The starting design is a nanobody that sits against strands, loops and helices of its target, a deazaflavin-dependent nitroreductase from Chloroflexota. No binder described here has been made or tested, so structures and outcomes alike are computed predictions.

Target: MKDLLIKWFMSVSSLLLRLSQGRIGSKLGTQTILILHTLGRKSGQDRAIPIAYFDYEGQYLIVASNWGREKNADWYLNLKKNPHATLEIKGKRIPVIAREAQGEEYHHWWKFAIERHPPYLDYQKMTTRHIPIMLFERVS

Starting nanobody: DVQLVESGGGLVQPGGSLRLSCAASESLSSKYRVAWYRQGPGEQRELVAVIYIFGFTTYADSVKGRFTISRDNAKNMVYLLMSNLRPEDTAVYYCNRRPDGPWGQGTQVTVSS

Co-folded model of the target and the binder:
């Protein structure tokens, strides 16, 4: 049931963003939304999902909370296998490479993320796993 | 809005070295990431090196071990030191702080005997 609702949400949000060139569904509450394209680690197919992101002075980042579940999201696992991805922001497709924040960099971005979106603290309490933060750089 | 200006390009022989500069148009109150890109003749622009707000750096595989990115916060400068240059490093080099922001004019590097 929850997985079907998440899939439905991703499909509808992704469609709204693409049809409106990023004008509809680009903000959800206090968060901004992009479409993340990854290469499916098993299927080899393009996987596209709507997801909240942060832009701090040109550094793009996504918190891999997976709604506080004990398993990491598929998109995170896809990026760990193949870090090349595409960010679709306001209708623009930006080719990027991902890396996972570590150590002091992680703690800085975690503090930044919970200050902007306090529910990440609740997600961390809901799971025993480390919640990753992925950083993105434009490759071209 | 802060503009970045590239300089330091020129003609250099294979195996030579060159240091590019990326200057901020005004003093900056916070640290931020800076990236160098390059675009060769008839090629798509590609990422070369990044320096992050904590001093962490990343490099394209094609330049690892030959190029070094660094920052002097007191001068609001970012540098790209290019060593052991090859003809395929010939390109216009650009720096920026925002991947979605406007590009400057760049600085031409030509590696030729």
């Amino acid at each position: 049931m929850k997985d079907l609702l998440i899939k439905w949400f991703m499909s509808v949000s992704s469609l709204l963003l693409r049809l409106s060139q990023g004008r509809i569904g680009s903000k959800l509450g206090t968060q901004t939304i992009l479409i993340l394209h990854t290469l499916g680690r098993k299927s080899g197919q393009d996987r596209a999902i709507p997801i909240a992101y942060f832009d701090y002075e040109g550094q793009y980042l996504i918190v891999a909370s997976n709604w506080g579940r004990e398993k990491n999201a598929d998109w995170y696992l896809n990026l760990k296998k193949n870090p090349h991805a595409t960010l679709e922001i306001k209708g623009k497709r930006i080719p990027v490479i991902a890396r996972e924040a570590q150590g002091e960099e992680y703690h800085h971005w975690w503090k930044f993320a919970i200050e902007r979106h306090p529910p990440y603290l609740d997600y961390q309490k809901m799971t025993t796993r480390h919640i990753p933060i992925m950083l993105f750089e434009r490759v071209s | 809005d802060v503009q970045l200006v590239e300089s330091g390009g020129g003609l250099v022989q294979p195996g030579g070295s060159l240091r590019l500069s990326c200057a901020a148009s005004e003093s900056l109150s916070s640290k931020y990431r800076v990236a160098w890109y390059r675009q060769g003749p008839g090629e798509q622009r590609e990422l070369v090196a990044v320096i992050y707000i904590f001093g962490f750096t990343t490099y394209a595989d094609s330049v690892k071990g030959r190029f070094t990115i660094s920052r002097d916060n007191a001068k609001n400068m970012v540098y790209l030191l290019m060593s052991n240059l090859r003809p395929e490093d010939t390109a216009v080099y650009y720096c920026n702080r925002r991947p979605d922001g406007p590009w400057g004019q760049g600085t031409q590097v030509t590696v030729s005997s």

Numbering is sequential along each chain, without an antibody scheme. The nanobody's CDR1 meets target Glu57, Gln59 and Glu137, its CDR2 reaches Arg99 and the helix carrying Glu105, and its CDR3 lies against Asp55, Glu57, Gly58 and Arg138. Framework Leu47 pairs backbones with target Val139. Each round mutates the incumbent, the best nanobody so far.

CDR3's Pro99 rests on target Gly58 and Arg138, with a backbone hydrogen bond to the latter. What does Pro99 to Thr do? Predicted binding is far weaker, and no reliable pose emerges. Proline's ring may hold the loop in shape.

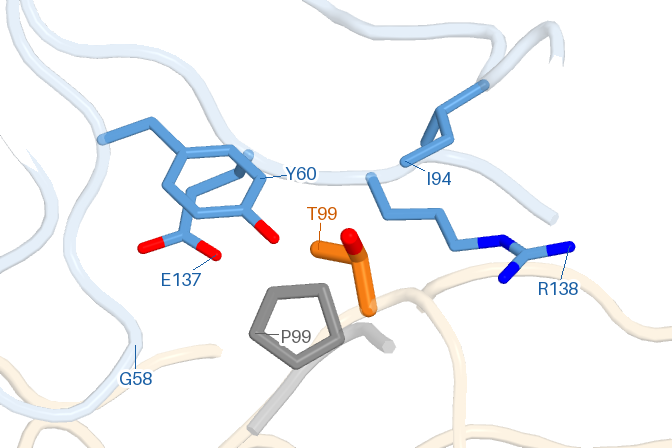
Pro99 to Thr, overlaid on the incumbent's pose near target Gly58 and Arg138, with the old side chain gray, the new orange and target residues blue. Throughout, dashed lines are the polar contacts of just the one model drawn; the text counts only contacts that most of the models share.

What about Lys31 to Leu in CDR1, which has no lasting target contact, with Thr58 to Ile in CDR2, which grazes target Arg99? The modelled interface improves, and both are kept. Leu31 stays clear, while Ile58 packs against target Arg99 and Glu137, plausibly suiting their hydrocarbon stems. The pose also shifts: binder Tyr32 gains hydrogen bonds to target Arg99 and Glu105, and binder Tyr37 leaves target Arg138. Neither mutation can take sole credit.

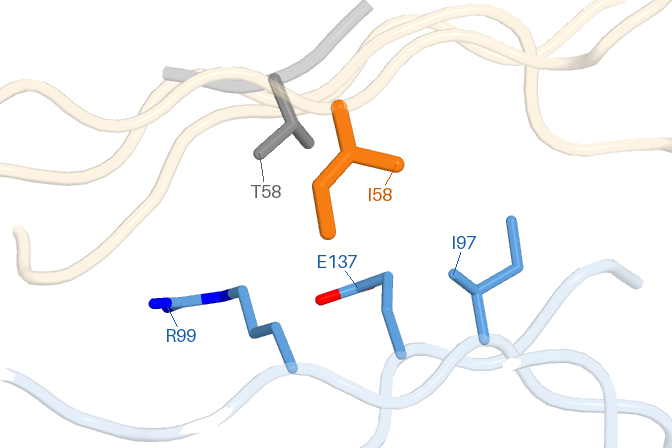
Thr58 to Ile beside target Ile97, Arg99 and Glu137.

CDR2's Phe54 lies on target Glu104, Glu105 and His108, and CDR3's Arg98 now forms a salt bridge with target Glu57. How do Phe54 to Leu and Arg98 to Asn fare? They rank lower. Leu54 misses His108, and Asn98 touches Glu57 without pairing charges; either loss could matter.

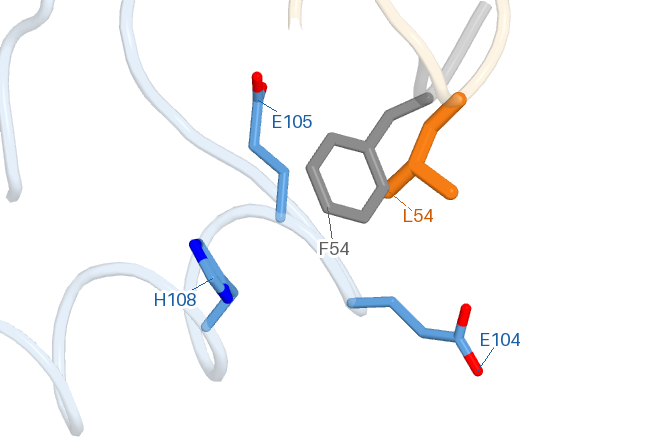
Phe54 to Leu beside target Glu104, Glu105 and His108.

What follows from Arg98 to Lys with Pro99 to Asn, where CDR3 meets target Glu57, Gly58 and Arg138? The modelled interface deteriorates sharply, leaving no dependable pose. Lysine preserves the charge, so suspicion falls on the missing proline, though the effects are not separated.

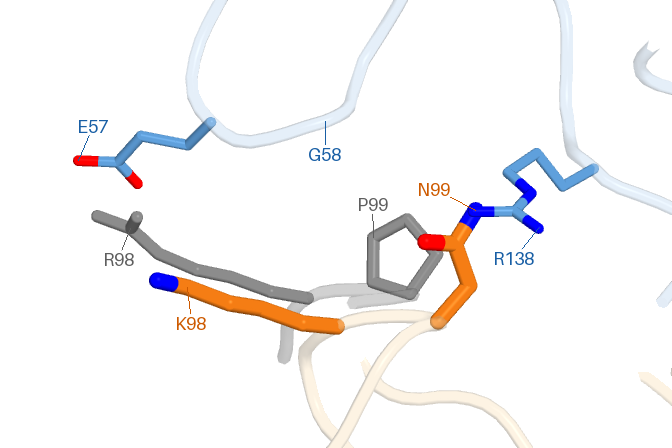
Arg98 to Lys and Pro99 to Asn near target Glu57, Gly58 and Arg138.

CDR1's Tyr32 packs on target Gln59 and Trp109 and hydrogen-bonds to Arg99, Glu105 and Trp109. What happens with Tyr32 to Asn plus Phe54 to Gly, on the target helix? The pair is predicted to impair binding severely. The model cannot place the nanobody with confidence, perhaps because both aromatic anchors are gone.

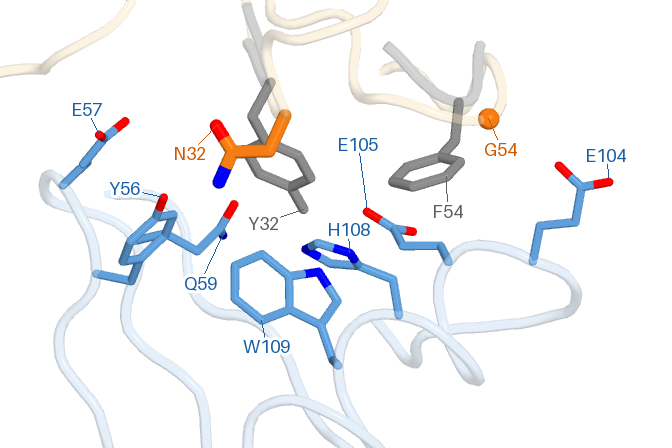
Tyr32 to Asn and Phe54 to Gly near target Gln59, Glu105, His108 and Trp109.

And Tyr32 to Phe, at the same site, with Arg97 to Tyr, which replaces a CDR3 salt bridge to target Glu57? This ranks far lower, with no trustworthy pose. Losing the hydroxyl, the charge or both could be responsible.

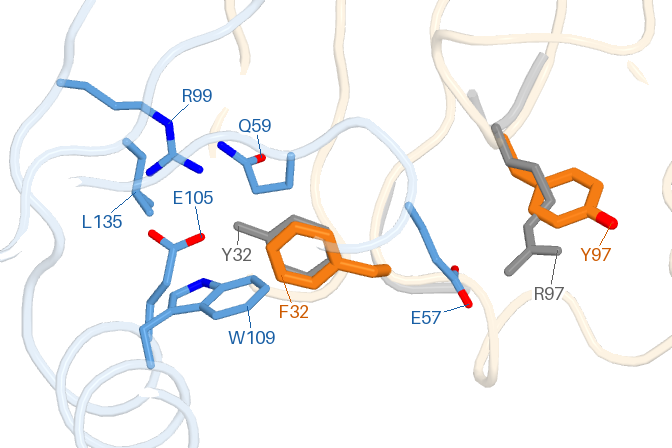
Tyr32 to Phe and Arg97 to Tyr, overlaid on the incumbent's pose near target Glu57, Arg99 and Glu105.

CDR2's Val50 sits against target Glu137. What is the effect of Val50 to Ile? Predicted binding is much weaker, and the pose becomes uncertain. The site may lack room for even one extra carbon.

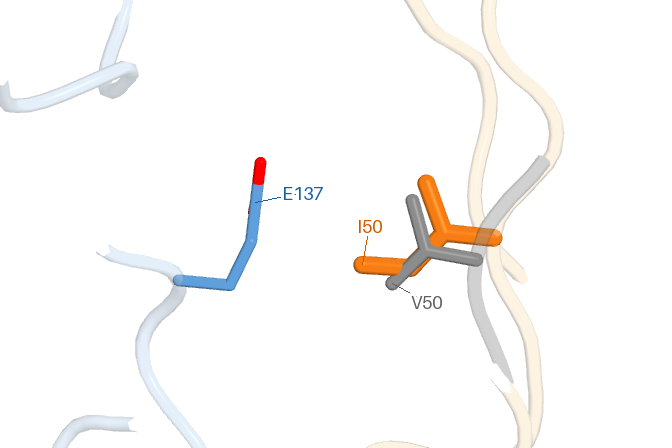
Val50 to Ile beside target Glu137.

CDR2's Tyr52 leans on target Arg99 and hydrogen-bonds to Glu137. How does Tyr52 to Arg compare? It is predicted to be highly damaging, with no convincing pose. Although glutamates are nearby, the long, positive side chain may clash with target Arg99.

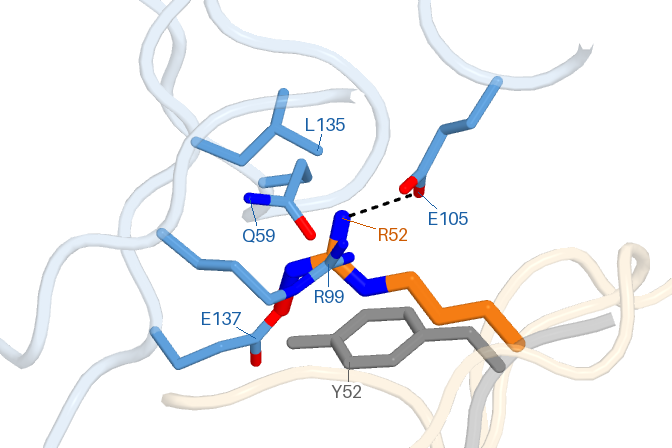
Tyr52 to Arg near target Arg99, Glu105 and Glu137.

Phe56, also in CDR2, packs on target Arg99. What comes of Phe56 to Gly? It is predicted to improve binding and joins the incumbent. Glycine makes no steady contact, but binder Arg33 and Tyr52 gain packing on target Glu137, and Tyr52 hydrogen-bonds to target Arg99. Removing the ring probably lets its neighbours settle closer.

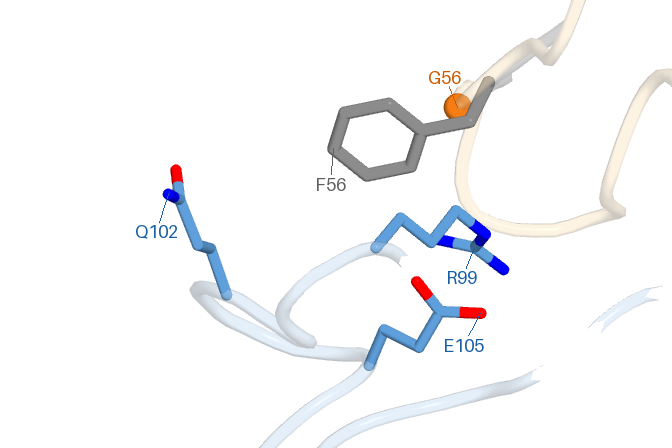
Phe56 to Gly near target Arg99, Gln102 and Glu105.

What if Tyr32 to Asn, by target Gln59 and Trp109, accompanies Pro99 to Gly, by target Gly58 and Arg138? The design ranks much lower. Asn32 only brushes Gln59 and Trp109 and loses the hydrogen bonds, while Gly99 hardly meets Arg138. Both seem too small for their sites.

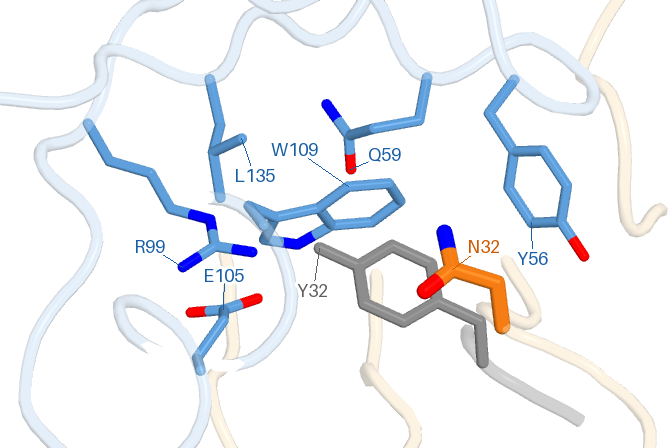
Tyr32 to Asn near target Gln59, Arg99, Glu105 and Trp109.

Where do Tyr32 to Arg, near target Arg99 and Glu105, and Arg97 to Asp, at the bridge to target Glu57, lead? Predicted binding is far weaker, and no pose is secure. Each mutation may bring like charges together.

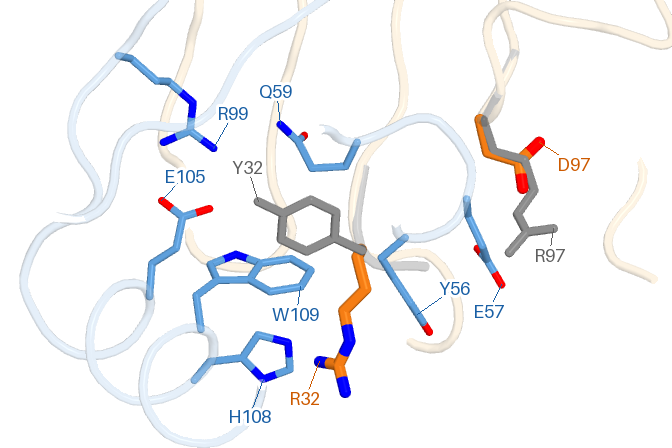
Tyr32 to Arg and Arg97 to Asp, overlaid on the incumbent's pose near target Glu57, Arg99 and Glu105.

CDR3's Asp100 pairs with target Arg138. How does Asp100 to Tyr do alongside Tyr32 to Val, beside target Gln59 and Trp109? The modelled interface deteriorates. Val32 packs on target Tyr56 and Trp109, and Tyr100 on target Glu57, but this apparently cannot repay the lost hydrogen bonds and salt bridge.

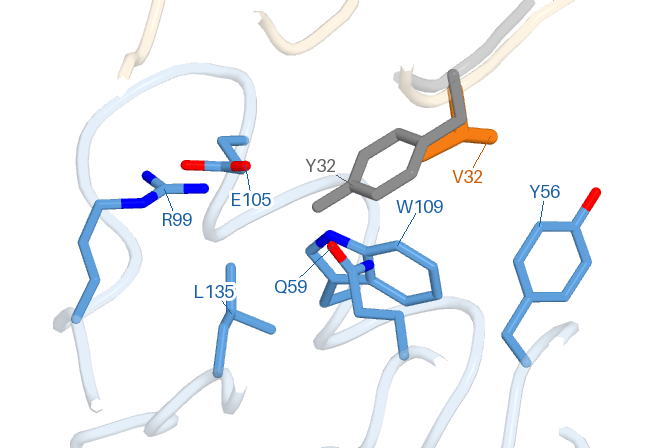
Tyr32 to Val near target Tyr56, Gln59 and Trp109.

CDR1's Arg33 forms a salt bridge with target Glu137. What results from Arg33 to Phe with Phe54 to Thr, facing target His108? They are predicted to impair binding greatly, and no firm pose is found. Losing the charge pair or the ring on the helix could explain it.

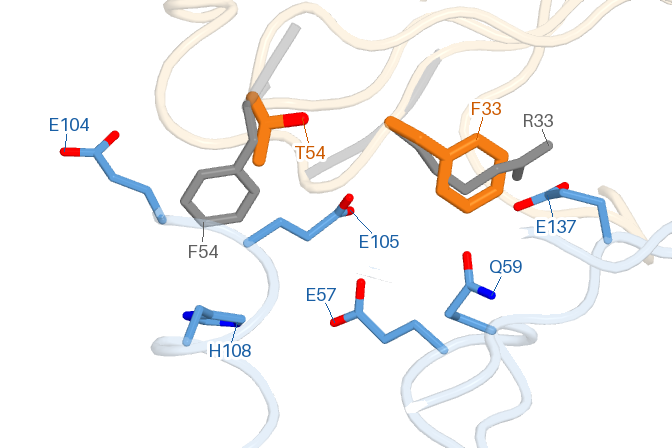
Arg33 to Phe and Phe54 to Thr, overlaid on the incumbent's pose near target Glu105, His108 and Glu137.

Binder Tyr52 now hydrogen-bonds to target Arg99 and Glu137. What about Tyr52 to Phe with Phe54 to Leu, on the target helix? The pair ranks far lower, without a credible pose. Leu54 retained a pose in an earlier design, so the missing hydroxyl may add to the damage.

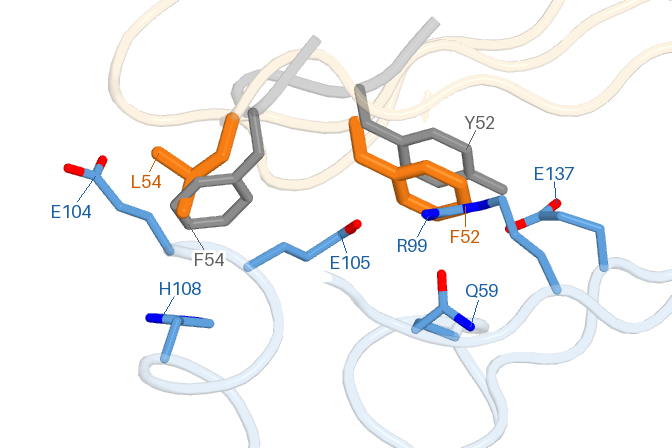
Tyr52 to Phe and Phe54 to Leu near target Arg99, His108 and Glu137.

How does Tyr52 to Thr, at that same site, fare with Ile53 to Arg, a CDR2 position now without steady contact? They are predicted to be advantageous, and both carry forward. Thr52 hydrogen-bonds to target Glu105, while Arg53 just skims target His108. Binder Tyr32 gains a hydrogen bond to target Gln59 and packing on Glu105, and binder Arg98 regains its bridge to target Glu57. A compact hydroxyl may fit better, or the added charge may suit this acidic surface.

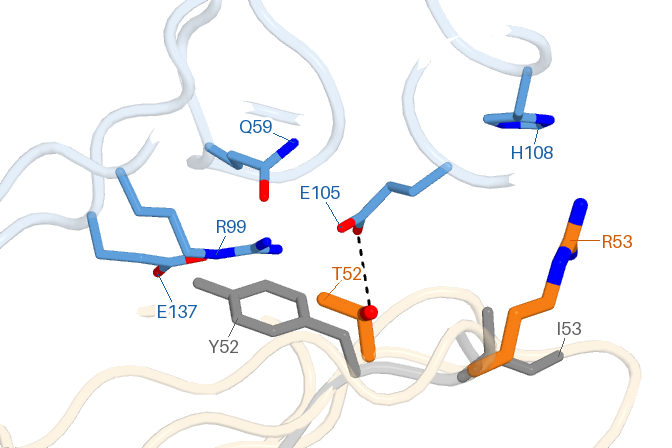
Tyr52 to Thr and Ile53 to Arg near target Arg99, Glu105 and His108.

Binder Tyr32 is now nested among target Tyr56, Gln59, Arg99, Glu105 and Trp109. What does Tyr32 to Glu do alone? Predicted binding is much weaker. Glu32 touches target Tyr56 and Trp109 and hydrogen-bonds to His108, but the tyrosine's bonds vanish. The site appears to favor a ring tipped with a hydroxyl.

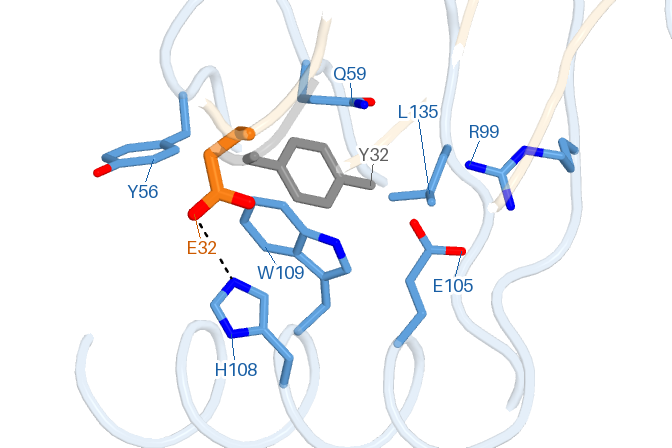
Tyr32 to Glu near target Tyr56, Glu105, His108 and Trp109.

And Arg33 to Ala, at the salt bridge to target Glu137? The modelled interface deteriorates markedly. Ala33 makes no lasting contact, and binder Tyr32 loses its hydrogen bonds to target Gln59 and Arg99, suggesting that the arginine also steadies its neighbour.

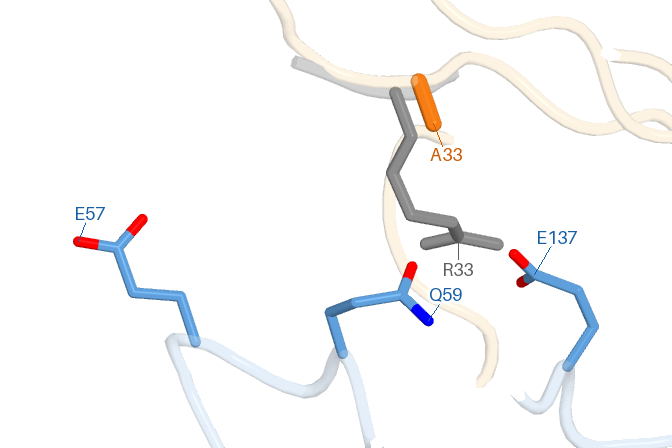
Arg33 to Ala near target Glu57, Gln59 and Glu137.

What happens with Phe54 to Lys, on target Glu104, Glu105 and His108, plus Gly56 to Tyr, which grazes target Arg99 and Glu105? They are predicted to be very damaging, and the pose is unresolved. Lysine may be a poor substitute for the flat ring, and tyrosine restores bulk whose removal had helped.

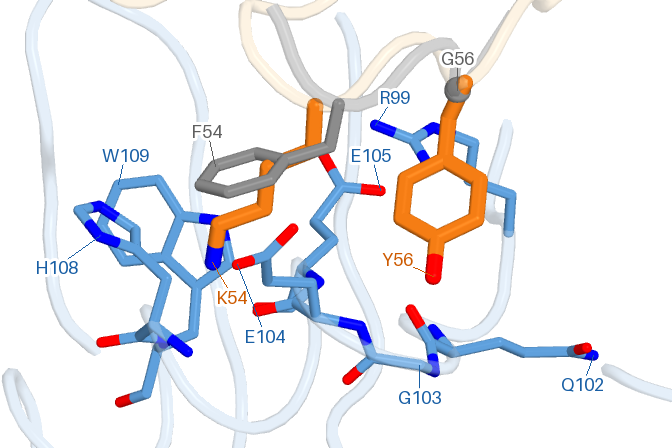
Phe54 to Lys and Gly56 to Tyr, overlaid on the incumbent's pose near target Arg99, Glu105 and His108.

The best design overall carries Lys31 to Leu, Tyr52 to Thr, Ile53 to Arg, Phe56 to Gly and Thr58 to Ile. It ranks far above the start, with a confidently modelled interface.

Final nanobody: DVQLVESGGGLVQPGGSLRLSCAASESLSSLYRVAWYRQGPGEQRELVAVITRFGGTIYADSVKGRFTISRDNAKNMVYLLMSNLRPEDTAVYYCNRRPDGPWGQGTQVTVSS

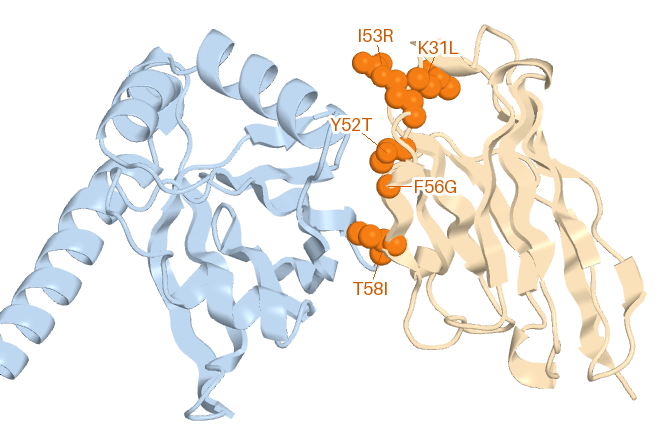
The final complex, with the target pale blue, the binder pale orange and side chains that differ from the start as orange spheres.

For this target, the predictions favor a binder with Tyr32 reaching target Gln59, Arg99, Glu105 and Trp109, and Arg33 paired with target Glu137; single mutations support both. In CDR2 they favor compact Val50 against target Glu137 and tiny Gly56. Paired mutations suggest, less firmly, a hydroxyl at 52, aromatic Phe54 on the target helix and hydrophobic Ile58 over target Ile97 and Arg99. In CDR3 they favor rigid Pro99 and, again from paired mutations, complementary charges: Arg97 and Arg98 for target Glu57, and Asp100 for target Arg138. They disfavor added bulk at binder positions 50 and 56, arginine at 52, and giving up these rings or salt bridges.